The starting design was a 120-residue nanobody (VHH) against a Kribbella protein containing an Activator of Hsp90 ATPase homologue 1/2-like C-terminal domain.

Target sequence: MQKMTVVVPLRPERATTVFTQALQLEGAVGTRLYDAAGAWRGTVSDWDPARSLSFTWHPDRDPQRADHVTVAFEPVADGTYLHLTTTGDGTYWQELLAELSSRG

Starting binder: QVQLQESGGGLVQAGGSLRLSCAASGRTFNIVVMAWFRQTPGKEREFVAAIALYDGETLYADSVKGRLTISRGNAKNTVSLQMNVLKPDDTAVYYCAASLIWGSDKVDYWGQGTQVTVSS

Backbone model:
């Protein structure tokens, strides 16, 4: 289990949208995530709008051996903390979150 | 652009105490971690302690556990390092560091450093 946190200067609704757009993801439970080549990468398992999102994550792997990823969106006065946990390797998520945080 | 300014360094006798402080200024909105590193001549910087600004979670190097304590200061984006029972081996330049992400080894900003000298 790896945990990581960044902050973005956006309200929770917008922070959620920015995160889901980075994954080309709609928030409905059961929605599949695909890469640009159309390969299945994961599936939304839980969605509480503007509060949390959970999904399976198995790029280039057997879907039955997926990582489980959860993002919690915690509002603060000037933005939203994104708290991400993954059961797998966190490198992809560290890079993604750092990119989102570095946006001006 | 973020600037980190350390203060509180100096000369202290072995067994004594010092408190270092670091303040971040500039575009600090996205900083979520502040940390301390130290460096002795001829060696690479070594991690000392880190704290998550949002909830105060801490991480310490094994070599300093029980003697050094990192904490958030009263002012926003300020941290301190309380250094107790100092040993000559603690002599080093202490650097403040800041990061945009908790959960990674990445350091995004470094301070200029403050000298701590522990005499026997």
């Amino acid at each position: 289990m790896q945990k990581m946190t960044v902050v973005v200067p956006l309200r929770p609704e917008r922070a959620t949208t920015v995160f889901t757009q980075a994954l080309q993801l709609e928030g409905a439970v059961g929605t599949r995530l695909y890469d640009a080549a159309g390969a299945w990468r994961g599936t939304v398992s839980d969605w509480d709008p503007a509060r949390s999102l959970s999904f399976t994550w198995h790029p280039d792997r057997d879907p039955q051996r997926a990582d489980h990823v959860t993002v919690a969106f915690e509002p603060v006065a000037d933005g939203t903390y994104l708290h991400l946990t993954t059961t797998g390797d966190g490198t992809y998520w560290q890079e993604l979150l750092a990119e989102l945080s570095s946006r001006g | 652009q973020v600037q980190l300014q350390e203060s509180g360094g100096g000369l202290v006798q072995a067994g004594g105490s010092l408190r270092l402080s670091c303040a971040a200024s500039g575009r600090t909105f996205n900083i979520v971690v502040m940390a301390w590193f130290r460096q002795t001549p001829g060696k690479e910087r070594e991690f000392v302690a880190a704290i998550a600004l949002y909830d105060g979670e801490t991480l310490y190097a094994d070599s300093v556990k029980g003697r050094l304590t990192i904490s958030r200061g009263n002012a926003k984006n300020t941290v301190s390092l309380q250094m107790n029972v100092l040993k000559p081996d603690d002599t080093a330049v202490y650097y403040c560091a800041a990061s945009l992400i908790w959960g990674s080894d990445k350091v995004d900003y470094w301070g200029q450093g403050t000298q701590v000298t522990v005499s026997s």

Numbering is sequential along each chain, with no antibody scheme. All structures and outcomes here were computed, and none was measured in a laboratory.

The binder sat across the target's N-terminal strand and C-terminal helix. In CDR1, F29 lay against target V7, V8, P9 and D78, V32 met V6 and V7, and N30 hydrogen-bonded to the backbone of S101. In CDR2, Y54 rested on target T5, Y81 and H83 and hydrogen-bonded to T5. In CDR3, I101 contacted target M4, V6 and Q94, W102 made a backbone-to-backbone hydrogen bond with T5, G103 bonded through its backbone to Q94, and S104 leaned on Q94.

## Mutant 1: N30A and W102V

The predicted effect of N30A with W102V was much weaker binding. The binder could no longer be placed reliably, so its former bonds to target S101 and T5 could not be assessed. Losing either the amide or the large indole ring could have been responsible.

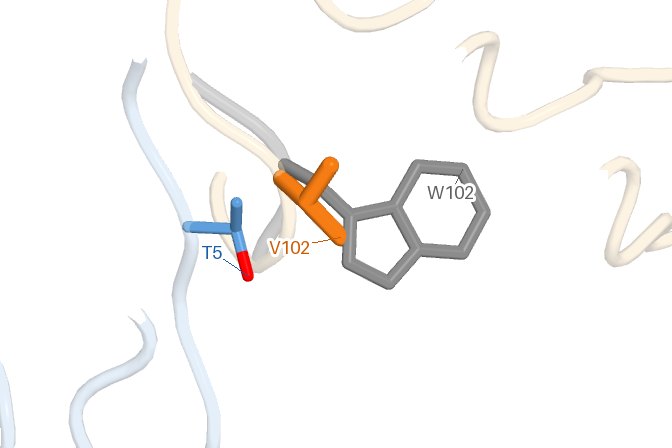
W102V beside target T5, with the old side chain in gray, the new one in orange and the target in blue. Here and below, any dashes link polar atoms that lie close in one sampled model; a bond that most other predictions lack is treated as absent in the text.

## Mutant 2: I101M

Introduced into CDR3, I101M improved the predicted affinity. Methionine kept isoleucine's contacts with target M4, V6 and Q94 and added L97 and A98 on the helix, while binder V32 picked up T5. The longer, unbranched side chain probably filled the largely hydrophobic space between strand and helix better. This mutant became the running best.

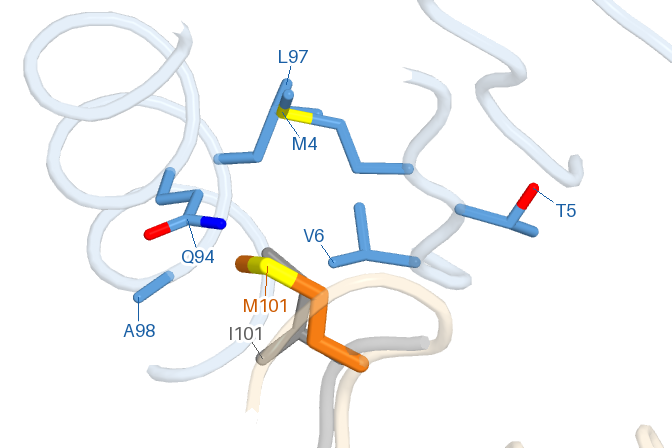
I101M among target M4, T5, V6, Q94, L97 and A98.

## Mutant 3: Y54F and S104N

Under Y54F and S104N, the modelled interface was about as strong as before. F54 lost the hydrogen bond to target T5 but still covered T5, Y81 and H83. Binder N104 settled against Q94, which serine had only grazed in the running best. The edits may have been harmless or may have offset each other, and neither was kept.

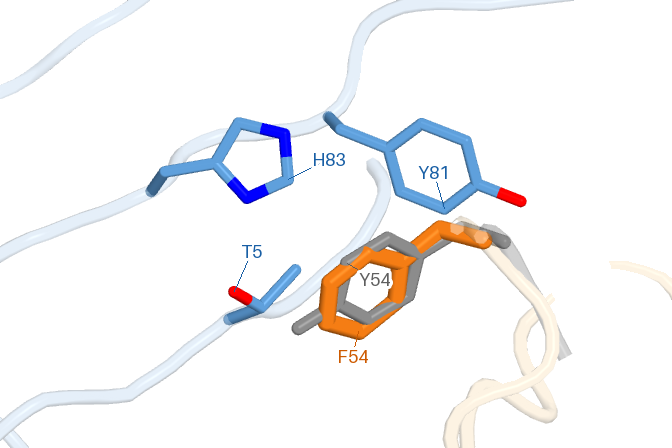
Y54F with target T5, Y81 and H83.

## Mutant 4: F29M and G103Y

Edited by F29M and G103Y, the binder was predicted to bind far less strongly. F29 had been touching target P9 and G104, and methionine retained only P9. Y103 lay against target K3 and M4 without glycine's backbone bond to Q94, suggesting that a bulky residue disturbed the loop. Either edit could have contributed, and both were dropped.

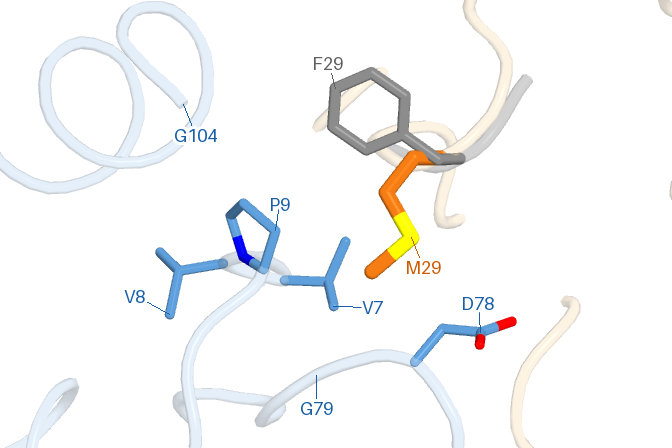
F29M near target V7, V8, P9, D78, G79 and G104.

## Mutant 5: E57N and L100I

With E57N and L100I, the running best was roughly matched in predicted binding. Binder residue 57 gave up a faint contact with target K3, while residue 100 traded glancing contacts with T5, V6 and S101 for packing against A98. Little seemed to depend on these exchanges, and neither edit was retained.

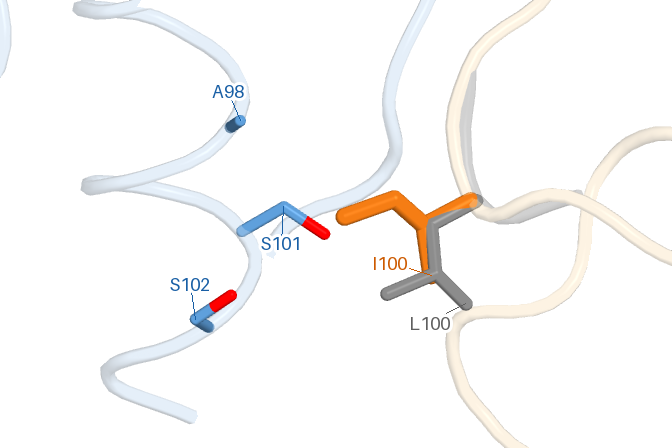
L100I beside target A98, S101 and S102.

## Mutant 6: F29P and S104A

With F29P and S104A, the modelled association deteriorated. Proline lost the phenyl ring's contacts with target P9 and G104 and merely brushed V7. Binder A104 skimmed Q94 much as serine had. The contacts pointed toward position 29, though the edits were not separated, and both were discarded.

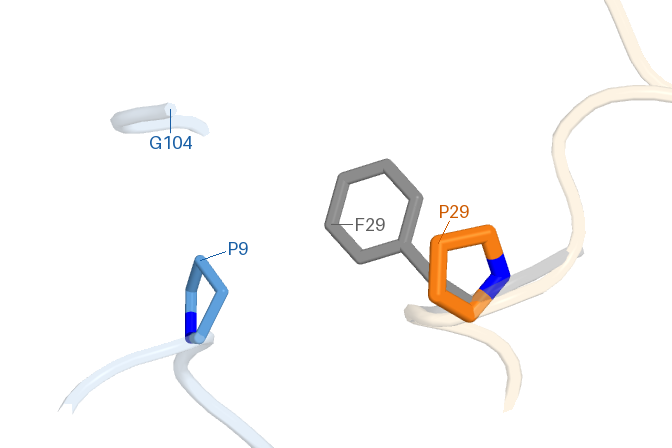
F29P with target P9 and G104.

## Mutant 7: V32L and W102E

The expected effect of V32L with W102E was a large loss of binding. L32 still met target T5, V6 and V7, and E102 kept the backbone bond to T5, but binder Y54 lost both its hydrogen bond and its packing there. Extra bulk at 32 or a charge replacing tryptophan may have unsettled the neighbouring loops. Neither edit was kept.

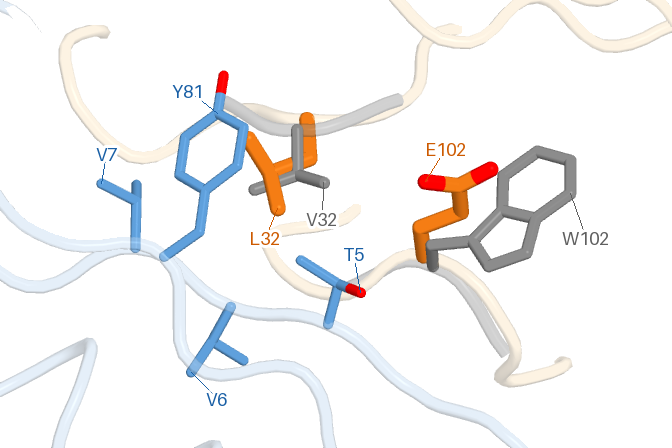
V32L and W102E with target T5, V6, V7 and Y81.

## Mutant 8: N30R and L100F

Introduced together, N30R and L100F raised the predicted affinity. In the running best, N30 had only skirted target V7 and S101. Arginine hydrogen-bonded to both the backbone and side chain of S101 and lay against S102, plausibly because its length and hydrogen-bond donors suited the helix end. F100 stayed as peripheral as leucine, and binder V32 swapped T5 for Y81. Arginine was the likelier contributor, but both edits were carried forward.

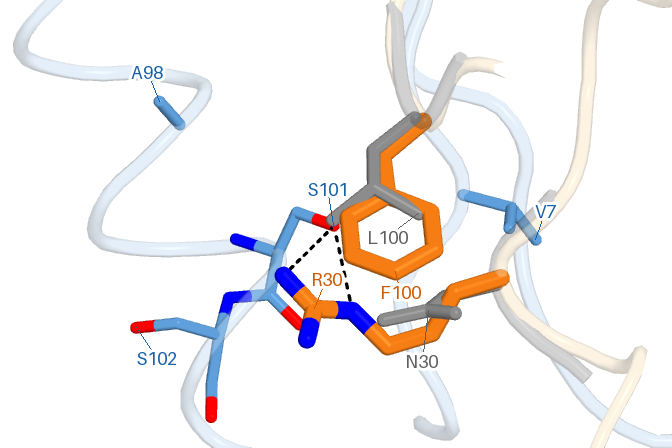
N30R and L100F with target V7, A98, S101 and S102.

## Mutant 9: Y54E

Under Y54E, the predicted interface became far weaker. Tyrosine had covered target T5, Y81 and H83, whereas glutamate found no lasting contact and the binder shifted position. A flexible, charged side chain was apparently a poor substitute for a ring on this partly aromatic surface. The edit was rejected.

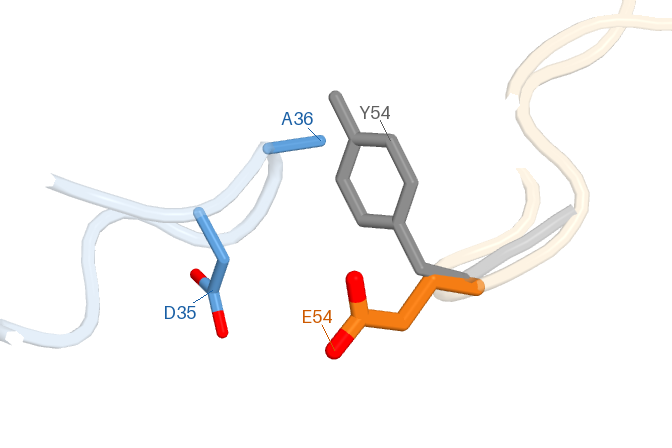
Y54E with target D35 and A36, the old binder overlaid on the new pose.

## Mutant 10: V33A and Y54F

Edited by V33A and Y54F, the binder was expected to bind more strongly. F54 again kept the contacts with target T5, Y81 and H83 without the hydrogen bond, and binder residue 33 had no consistent contact before or after. The contacts did not explain the gain. Since Y54F had also appeared in the neutral mutant 3, V33A or the changed background may have mattered. Both edits entered the running best.

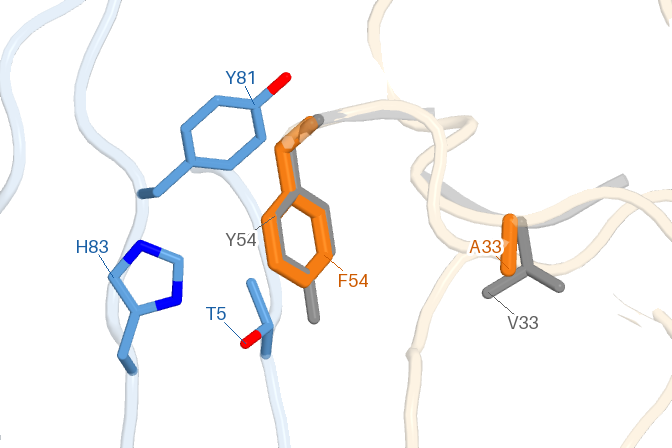
Y54F and V33A, with target T5, Y81 and H83.

## Mutant 11: F54Y and G103L

With F54Y and G103L, the running best remained the better predicted binder. Tyrosine restored the hydrogen bond to target T5, but L103 touched K3 and lacked glycine's bond to Q94. That loss echoed mutant 4, although the tyrosine could not be cleared of blame. Both edits were dropped.

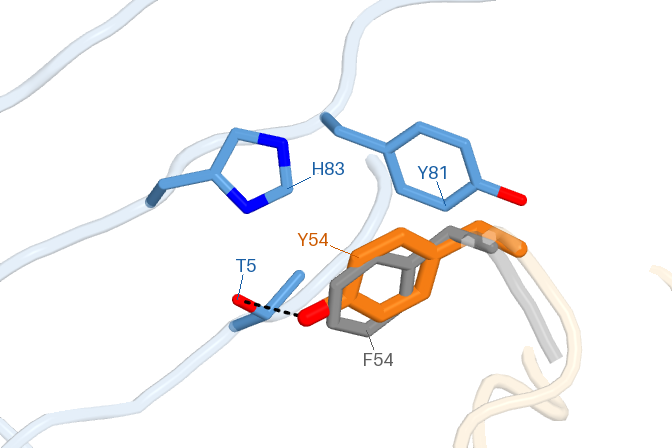
F54Y against target T5, Y81 and H83.

## Mutant 12: F100W and G103R

With F100W and G103R, the computed association deteriorated sharply. W100, like phenylalanine, hardly reached target T5 and V6. R103 forfeited the bond to Q94 and brought its positive charge close to target K3, so repulsion may have compounded the cost of replacing glycine. Neither edit was kept.

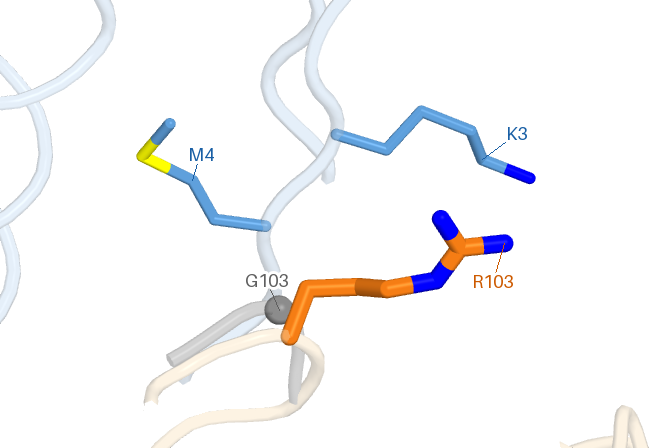
G103R beside target K3 and M4.

## Mutant 13: F54S and F100Y

The predicted effect of F54S with F100Y was weaker binding. Serine retained target Y81 but lost T5 and H83, presumably being too small to span them. Y100 remained at the fringe of T5 and V6, making the missing ring at 54 the more plausible cause. The running best stood.

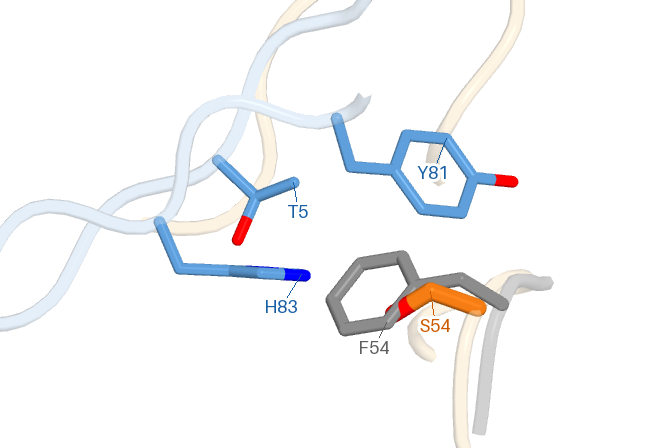
F54S with target T5, Y81 and H83.

## Mutant 14: R30H

Introduced into CDR1, R30H roughly conserved the predicted affinity. Histidine kept the bond to the backbone of target S101 and rested against S101 and G104, giving up arginine's other hydrogen bond and its S102 contact. Reaching that backbone may have mattered more than carrying a full charge. Arginine stayed in the running best.

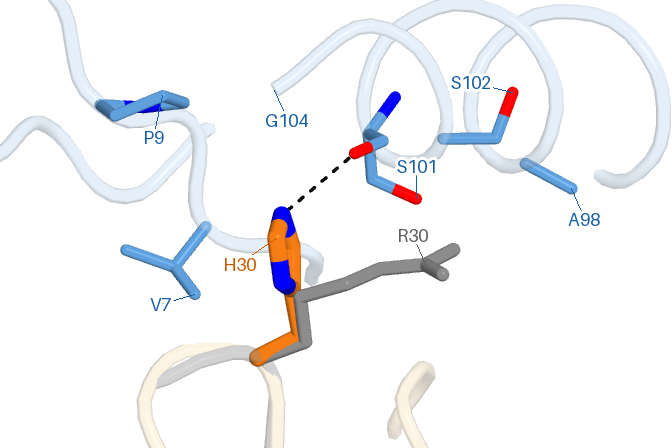
R30H among target V7, P9, A98, S101, S102 and G104.

## Mutant 15: R30S and F54R

Under R30S and F54R, the modelled interface became much weaker. The short S30 lost the hydrogen bonds to target S101. R54 formed a salt bridge with target E74 and still touched Y81, but left T5 and H83. The new ion pair apparently could not offset the combined losses, and both edits were discarded.

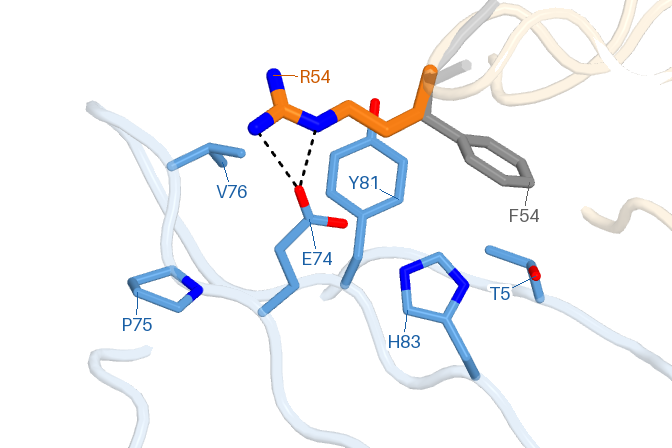
F54R with target T5, E74, P75, V76, Y81 and H83.

## Mutant 16: E57D

Edited by E57D, the binder was predicted to bind about as strongly. In the running best, E57 formed a salt bridge with target K3, while the shorter aspartate made no persistent contact. The bridge therefore seemed to add little, as is common for ion pairs exposed to water. Glutamate was retained.

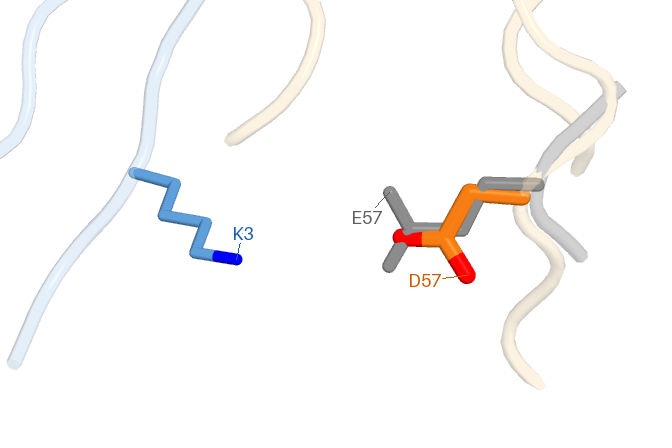
E57D beside target K3.

## The final design and what the target wants

The best design overall was mutant 10, carrying N30R, V33A, Y54F, L100F and I101M. Its interface was modelled with confidence, and its predicted binding was far better than the start's.

Final binder: QVQLQESGGGLVQAGGSLRLSCAASGRTFRIVAMAWFRQTPGKEREFVAAIALFDGETLYADSVKGRLTISRGNAKNTVSLQMNVLKPDDTAVYYCAASFMWGSDKVDYWGQGTQVTVSS

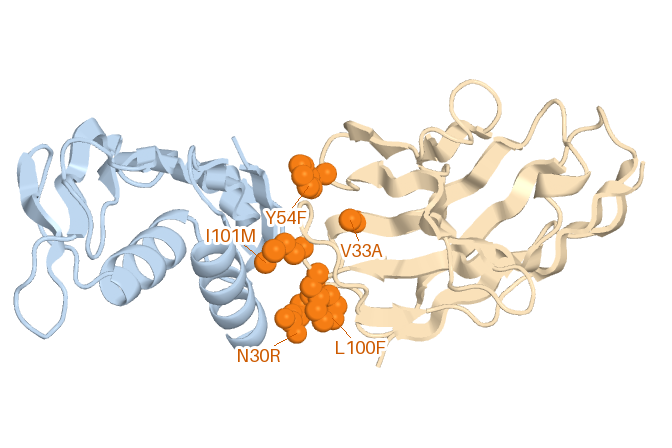
The final complex, with the target in pale blue, the binder in pale orange and the side chains that differ from the start as orange spheres.

The predictions favored a long, flexible hydrophobic residue at binder position 101, with methionine bridging target M4 and V6 to Q94, L97 and A98. They favored an aromatic ring at 54 over target T5, Y81 and H83, with no evident need for a hydroxyl. At 30, they favored a donor that reached the target's S101 backbone, either arginine or histidine.

On the evidence of paired edits only, they also favored keeping binder F29 near target P9, V32 against V6 and V7, W102 along T5, and G103 bonded to Q94. Binder position 57 appeared more forgiving. The changes to avoid were small or charged residues at 54, alanine or serine at 30, and bulky residues at 103, particularly a positive one beside target K3.